A nanobody against a DUF4286 domain protein, mutation by mutation

Our starting design was a nanobody modelled against the helices and a neighbouring strand of a DUF4286 domain-containing protein from the Bacteroidota/Chlorobiota group. All structures and effects on binding here were computed, and none was tested by experiment. Residues are numbered sequentially along each chain, without an antibody numbering scheme.

The target: MLLYEVNLTVDGETAPRYSSWLREHIREMLGLDGFEAAVWYTTSDDGDTAPAPDEPTGERAWTVQYQVRDRDALQAYFDEHADELQEAGPEHGHHVAADRRVLEQKRLFQG

The starting nanobody: QVQLQESGGGLVQPGGSLRLSCAASGTIFPIEFWGWYRQAPGKERELVASISSSGKAKYAESVEGRFTISRDNVKNTLYLQMNSLKPEDTAMYYCRDRVQGSWGQGTQVTVSS

Co-folded model of the target and the binder:
């Protein structure tokens, strides 16, 4: 089992539109063979409340972690889907930055 | 800031061979998922071969049996051995870190008599 982690930095102005797209994008990813679950994280200060009209909105930091069955499933995603699905977003480049990594569990510890 | 640099392209006769290399810098970790892509004039960029960190390789049908993708994790370098080259293989060849989405600048391969 692998973790495919996508770390997003999103302009505050873009965030509402990108958030709506990201929710649907995550559902599409979970339709792919071997993509079994996802968790969307934010920082503790990423409130859902709209900022006051005269206050600037800062950047949002979001992390999506996908649980992927194995490296074959992830390779198939990169071979067949990634370019299409990543380019389908409402904006990219200057307004949204992504940093991605693949993790494999070494050991589980439980309290 | 992963940086990718291809090399090894050139002019070769049909039936000849070339070996492309792609060196990664700006990271201490091996690239997990690599790909070689190519773009012929007037065509879209297409996946030629991919390889995962486990070493599992996949190929486009047009190159299977003629091209071999390989990797060296110590040097953080990707290779593409191209044998039995055909004029249809003429293209700009790019390597890619498929996790980050980073592209190299490309190396030209030209197959003509």
């Amino acid at each position: 089992m692998l973790l495919y982690e996508v770390n997003l930095t999103v302009d505050g102005e873009t965030a509402p539109r990108y958030s709506s797209w990201l929710r649907e994008h995550i559902r599409e990813m979970l339709g792919l063979d071997g993509f079994e679950a996802a968790v969307w994280y934010t920082t503790s200060d990423d409130g859902d409340t709209a900022p006051a009209p005269d206050e600037p909105t800062g950047e949002r930091a979001w992390t999506v972690q996908y649980q992927v069955r194995d490296r074959d499933a992830l390779q198939a995603y990169f071979d067949e889907h990634a370019d299409e699905l990543q380019e389908a977003g409402p904006e990219h480049g200057h307004h949204v930055a992504a940093d991605r990594r693949v993790l494999e569990q070494k050991r589980l510890f439980q309290g | 800031q992963v940086q990718l640099q291809e090399s090894g392209g050139g002019l070769v006769q049909p039936g000849g061979s070339l070996r492309l290399s792609c060196a990664a810098s700006g990271t201490i970790f091996p690239i997990e998922f690599w790909g070689w892509y190519r773009q012929a004039p007037g065509k879209e960029r297409e996946l030629v071969a991919s390889i995962s960190s486990s070493g599992k390789a996949k190929y486009a049908e047009s190159v299977e049996g003629r091209f071999t993708i390989s990797r060296d994790n110590v040097k953080n370098t990707l290779y593409l051995q191209m044998n039995s080259l055909k004029p249809e293989d003429t293209a700009m060849y790019y390597c890619r870190d498929r996790v980050q989405g980073s592209w190299g600048q490309g190396t030209q391969v030209t197959v003509s008599s």

From CDR1, Glu32 formed a salt bridge with the target's Arg71, while Phe33 lay against the target's Arg71, Leu74, Gln75, Phe78 and Val102. Framework Leu47 rested on the target's Asp79. CDR2 made mostly polar contacts along the helical stretch from Arg71 to Asp79, and CDR3 reached from the target's Phe78 and Asp83 across to the strand. Each mutant was built on the best design so far, which we'll call the baseline, and compared with it.

We began with V99I, in CDR3, which was predicted to destabilize the complex. The binder's Val99 had nestled against the target's Phe78, Arg100, Arg101 and Val102. Isoleucine is just one carbon larger, yet the mutant could not be placed reliably on the target, which suggested a snug site with little room to spare.

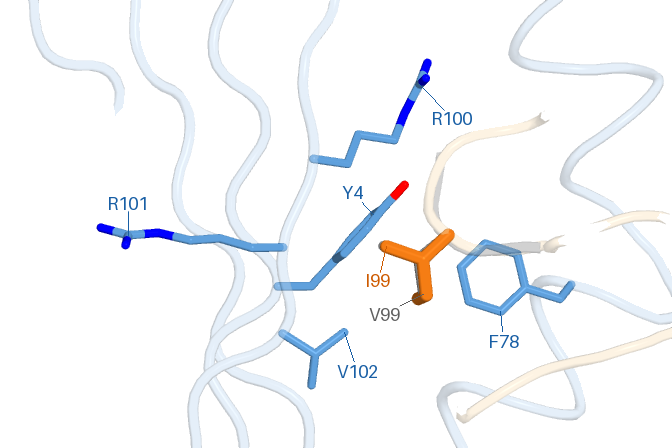
V99I beside the target's Phe78, Arg100, Arg101 and Val102, with the old side chain gray, the new one orange and target residues blue. The close-ups each come from a single predicted structure, whose polar contacts are dashed; the text counts only contacts that most of the models share.

For S52R, in CDR2, we'd expect binding to be much weaker than the baseline's. Ser52 had only grazed the target's Gln75, and with arginine no dependable binding arrangement emerged. A long, positive side chain may have been hard to fit here, close to the target's own Arg71.

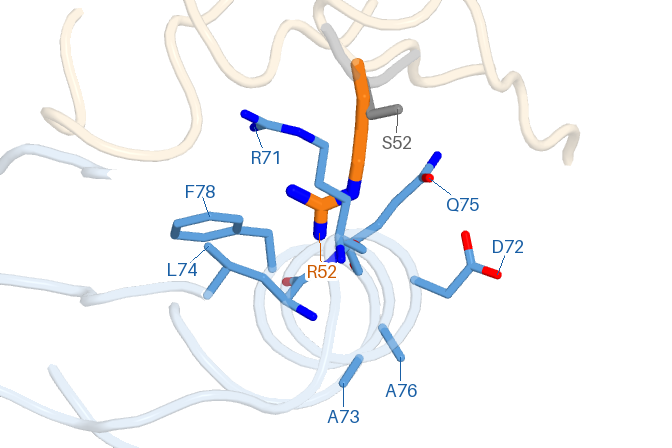
S52R laid onto the earlier design's pose, near the target's Arg71, Asp72 and Gln75.

Next door in CDR2, S53N had an unfavorable predicted effect on binding. Ser53 had hydrogen-bonded to the target's Arg71, whereas the mutant's position was uncertain. Asparagine can also accept a hydrogen bond, but its oxygen sits farther from the backbone, so the geometry may have suited a short hydroxyl side chain better.

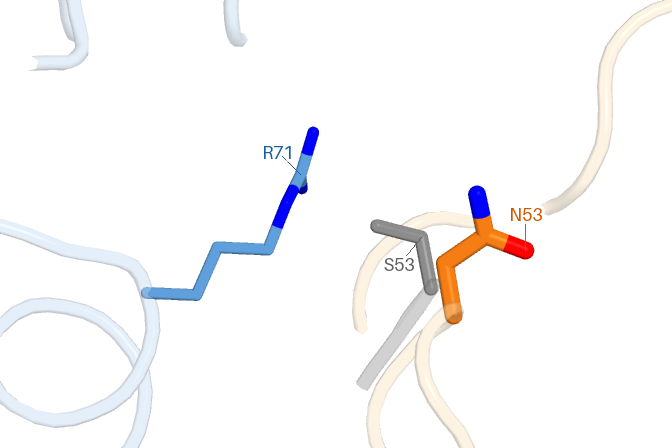
S53N with the target's Arg71.

R98H, in CDR3, was predicted to stabilize the complex. Arg98 had lain against the target's Phe78 and Asp79, with a hydrogen bond to the backbone of the first and a salt bridge to the second. Histidine kept only the packing on Phe78. Elsewhere, the binder's Lys58 lost its own salt bridge to Asp79, and Glu32 gained contact with the target's Val102. Those changes don't readily explain an improvement, though a compact ring may have sat more comfortably against Phe78 than a flexible, charged chain. His98 was carried forward.

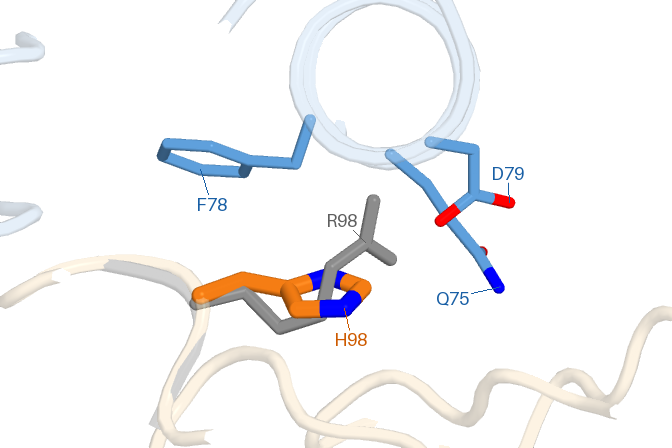
R98H with the target's Gln75, Phe78 and Asp79.

For S52N+Q100S, changing CDR2 and CDR3 together, we'd expect stronger binding than the baseline's. Where serine had hardly reached the target's Gln75, Asn52 packed against it and made a hydrogen bond, a natural pairing of two amides. The binder's Gln100 had rested on the target's Arg100 and hydrogen-bonded to its backbone and to the target's Asp99; Ser100 held no lasting contact. Glu32 also let go of the target's Val102. The new bond at position 52 was a plausible source of the gain, but neither mutation was tried alone. Both entered the baseline.

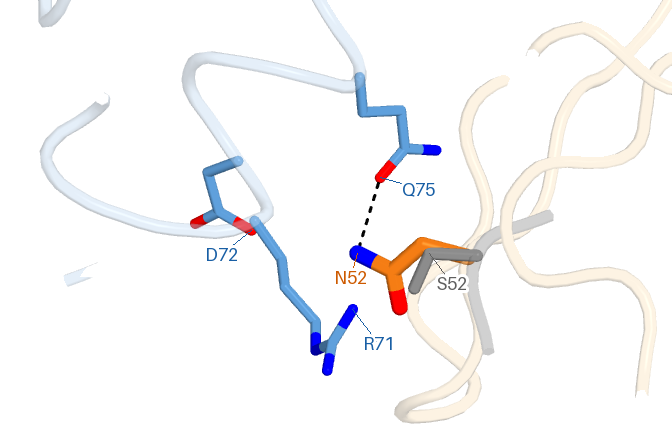
S52N with the target's Arg71, Asp72 and Gln75.

The computed effect of S50G+R96P on binding was strongly unfavorable. In CDR2, Ser50 had hydrogen-bonded to the target's Gln75 and Asp79, and in CDR3, Arg96 had formed a salt bridge with the target's Asp83. Neither new side chain could supply those bonds, and the complex had no well-defined structure. Glycine also loosens a backbone and proline constrains it, so we couldn't tell which change mattered more.

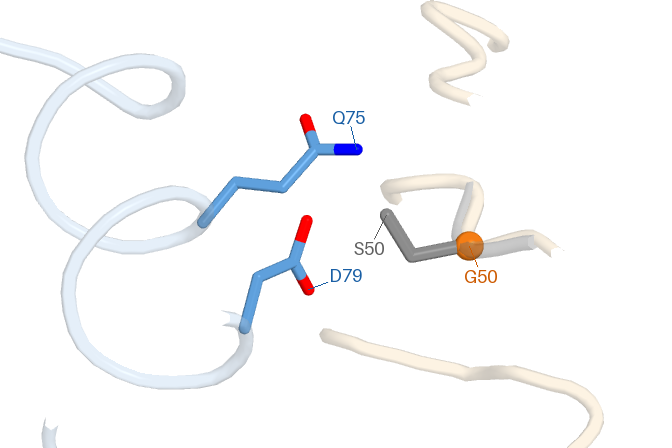
S50G laid onto the earlier design's pose, beside the target's Gln75 and Asp79.

S50N was predicted to destabilize the complex severely. The serine's two hydrogen bonds, to the target's Gln75 and Asp79, gave way to a model with no trustworthy interface. Being polar was apparently not enough: a small hydroxyl could reach both partners, where a larger amide probably didn't fit.

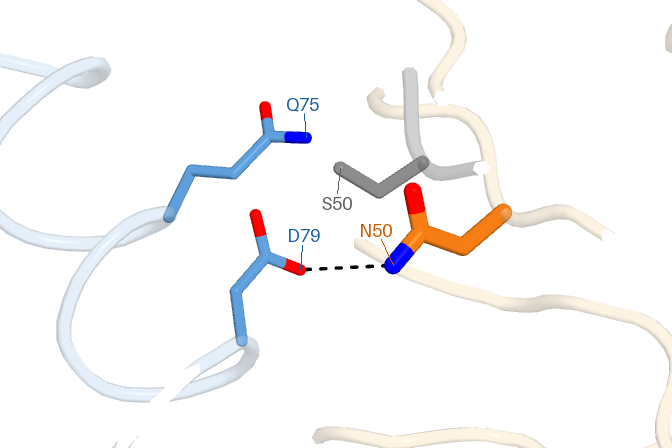
S50N with the target's Gln75 and Asp79.

For S53T, we'd expect binding on par with the baseline's. Threonine preserved the hydrogen bond to the target's Arg71. Unlike asparagine, it holds a hydroxyl at the same distance from the backbone as serine does, which likely explained the tolerance. Its extra methyl brought no evident benefit, and Ser53 stayed.

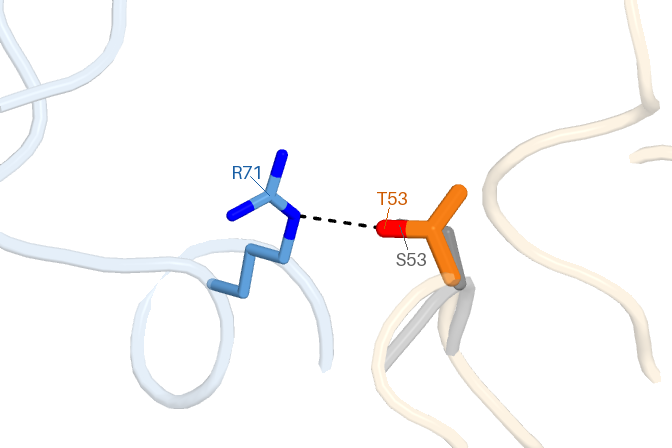
S53T with the target's Arg71.

K56N+H98Y came out neutral for predicted binding. In CDR2, Lys56 had packed against the target's Asp72, formed a salt bridge with it, and made a backbone hydrogen bond to the target's Gln75. Asn56 traded the salt bridge for a hydrogen bond and kept the rest, while the binder's Asn52 also bonded to Asp72. Tyr98 retained histidine's contact with the target's Phe78 and added packing and a hydrogen bond to Asp79. Meanwhile, the binder's Lys58 and Val99 lost touch with the target's Gln75 and Val102, respectively. Gains and losses may have cancelled, and neither mutation was kept.

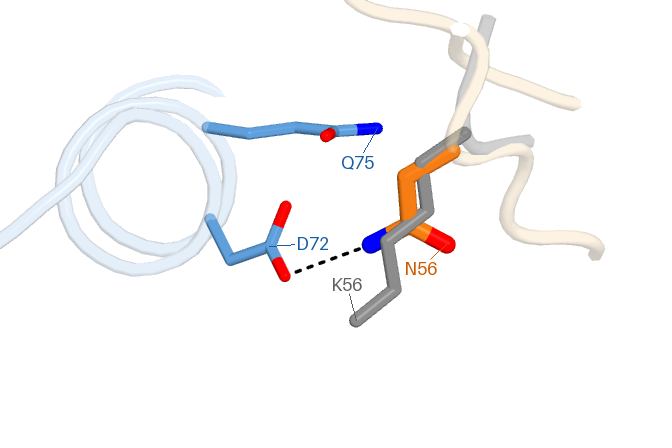
K56N with the target's Asp72 and Gln75.

N52M, back in CDR2, was predicted to destabilize the complex greatly. Asn52 had both packed against and hydrogen-bonded to the target's Gln75, and the methionine mutant found no convincing fit. Methionine is longer and has no amide to offer. Together with the arginine result, this pointed to a site for short, polar side chains.

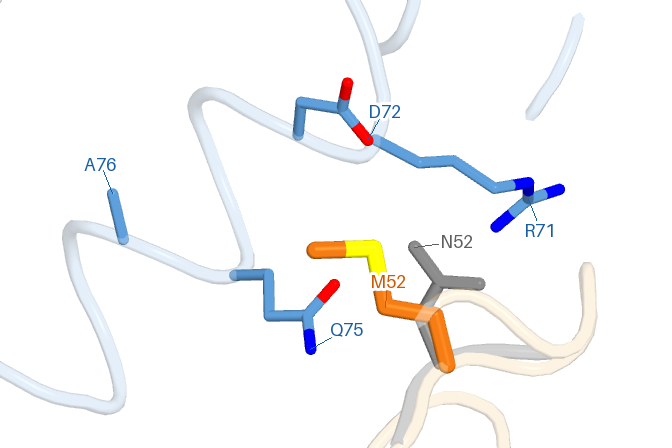
N52M laid onto the earlier design's pose, near the target's Arg71, Asp72, Gln75 and Ala76.

For S50A+S53Q, we'd expect far weaker binding than the baseline's. These two CDR2 serines had bonded to the target's Gln75 and Asp79 from position 50, and to its Arg71 from position 53. Alanine removed one hydroxyl, glutamine replaced the other with a long amide, and the nanobody's placement became unreliable. Either could have been responsible, since both positions had already proved sensitive.

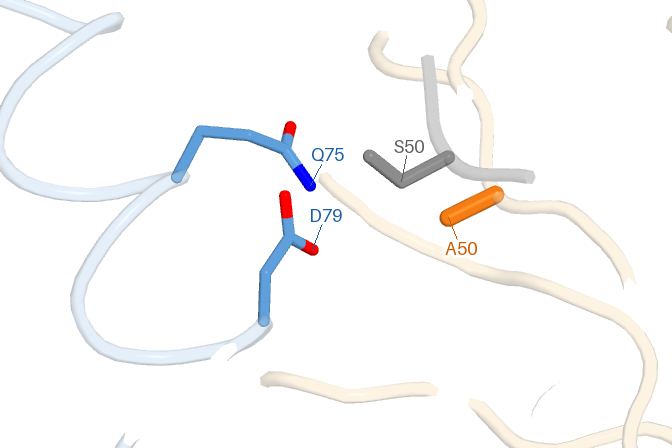
S50A with the target's Gln75 and Asp79.

The modelled effect of R96Q, in CDR3, was strongly unfavorable for binding. Arg96 had paired with the target's Asp83, and with glutamine there was no credible model of the interface. Glutamine is polar but shorter and uncharged, suggesting that this contact depended on arginine's charge, its reach, or both.

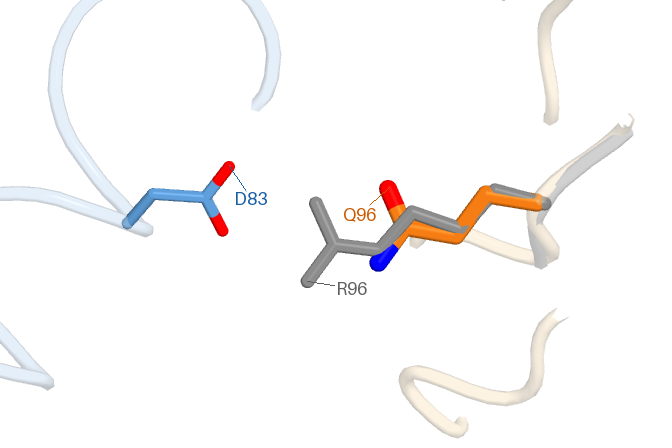
R96Q laid onto the earlier design's pose, with the target's Asp83.

R96L was predicted to leave the complex much less stable. The salt bridge to the target's Asp83 was no longer possible, and the binding arrangement was again unresolved. A hydrophobic side chain has little to offer a carboxylate, which fitted the idea that the charge pair mattered.

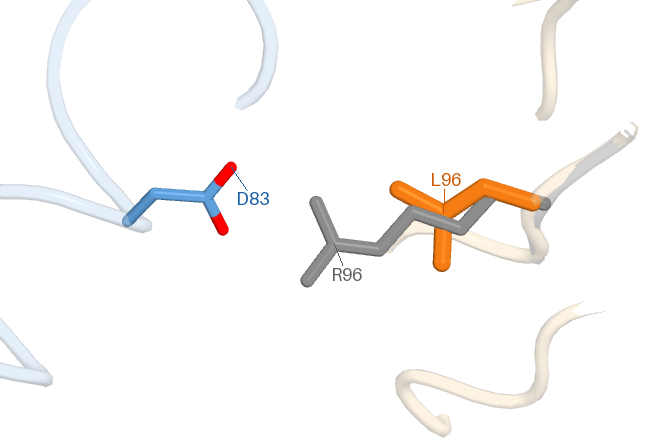
R96L laid onto the earlier design's pose, with the target's Asp83.

For K58I, in CDR2, we'd expect binding to fall well below the baseline's. Lys58 had lain against the target's Gln75. Isoleucine only brushed Gln75 and Asp79, and the nanobody shifted on the target. The lysine's salt bridge had already gone with R98H, so its loss wasn't the explanation. A branched, hydrophobic residue may simply have suited this polar, acidic surface less than a long, flexible, positive one.

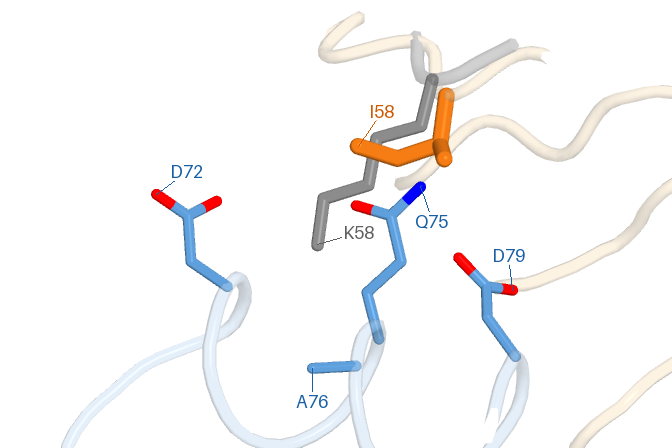
K58I with the target's Asp72, Gln75, Ala76 and Asp79.

R96Y had a strongly unfavorable computed effect on binding. In place of the CDR3 salt bridge to the target's Asp83, we got a complex too uncertain to read. Tyrosine has length and a hydrogen-bond donor, but no positive charge. All three single replacements of Arg96 shared that lack, making charge the likeliest requirement.

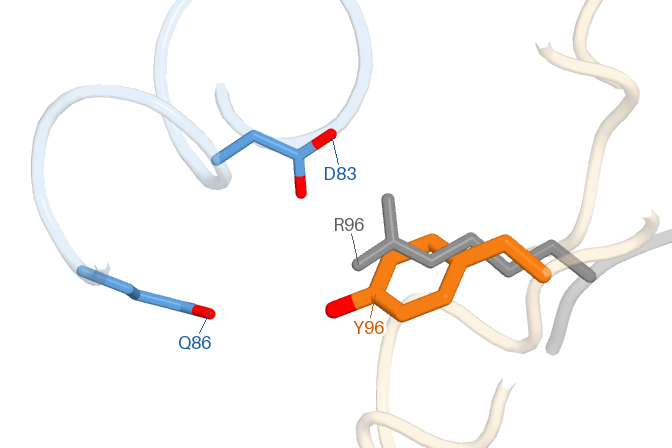
R96Y with the target's Asp83 and Gln86.

K56S, in CDR2, was predicted to stabilize the complex. Serine gave up lysine's packing and salt bridge with the target's Asp72, hydrogen-bonded to it instead, and retained the backbone hydrogen bond to the target's Gln75. The binder's Asn52 gained a bond to Asp72 too, as it had in the mutant carrying Asn56. Two short-range hydrogen bonds may have served this aspartate better than one mobile lysine. Ser56 joined the baseline.

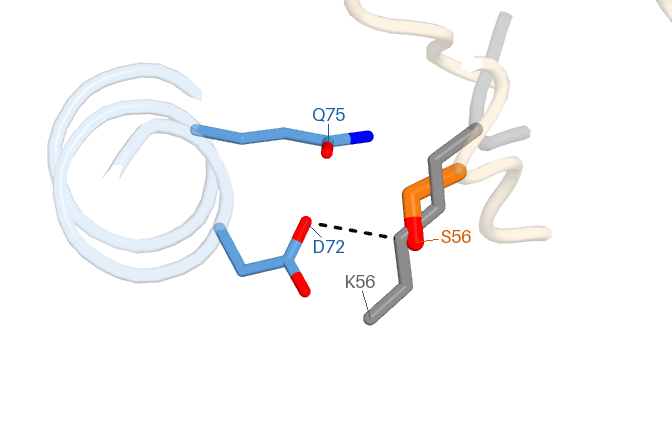
K56S with the target's Asp72 and Gln75.

For S56H, we'd expect binding about equal to that of this new baseline. Histidine kept the hydrogen bonds to the target's Asp72 and Gln75 and added packing against Asp72, while the binder's Lys58 picked up salt bridges to the target's Asp79 and Glu80. Why those extra contacts brought no gain was unclear. The position evidently had room for a ring, so small size alone probably wasn't serine's advantage. Ser56 remained.

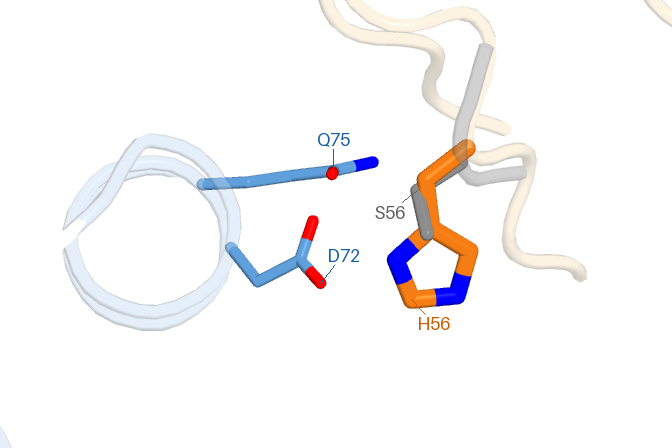
S56H with the target's Asp72 and Gln75.

The best design overall therefore carried S52N+K56S+R98H+Q100S. Its interface was modelled with confidence, and it was predicted to bind far better than the starting nanobody.

Its sequence: QVQLQESGGGLVQPGGSLRLSCAASGTIFPIEFWGWYRQAPGKERELVASINSSGSAKYAESVEGRFTISRDNVKNTLYLQMNSLKPEDTAMYYCRDHVSGSWGQGTQVTVSS

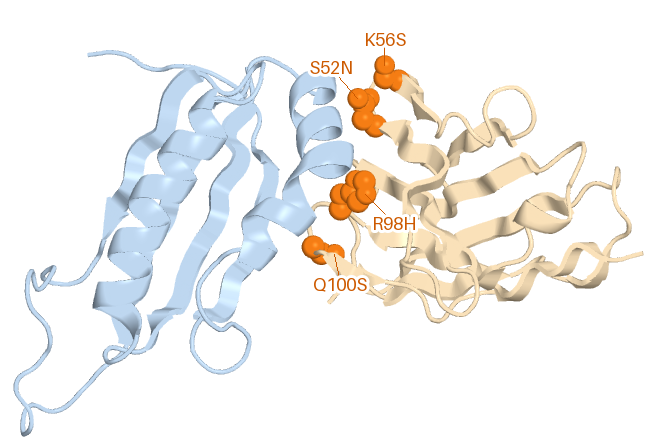
The whole final complex, with the target pale blue, the binder pale orange and the side chains that differ from the start as orange spheres.

So what does this target want? Along its helical face, the predictions favor short, polar side chains in CDR2: serine at 50 for the target's Gln75 and Asp79, asparagine at 52 for Asp72 and Gln75, serine or threonine at 53 for Arg71, and a hydrogen-bonding residue such as serine or histidine at 56 for Asp72. They also favor keeping the binder's Lys58 against Gln75 and its Arg96 paired with Asp83.

Around the target's Phe78, they favor a ring such as histidine at binder position 98 and valine at 99, while the binder's Gln100 contacts appeared dispensable. The binder's Glu32, Phe33 and Leu47 held their contacts in the final design, but were never varied.

The predictions argue against removing the charge at binder position 96, replacing the hydroxyls at 50 or 53, putting long side chains at 52, or using isoleucine at 58 or 99. They also caution against judging a design by its salt bridges alone: the one to the target's Asp83 seemed essential, yet those from binder positions 56 and 98 were given up as predicted binding improved.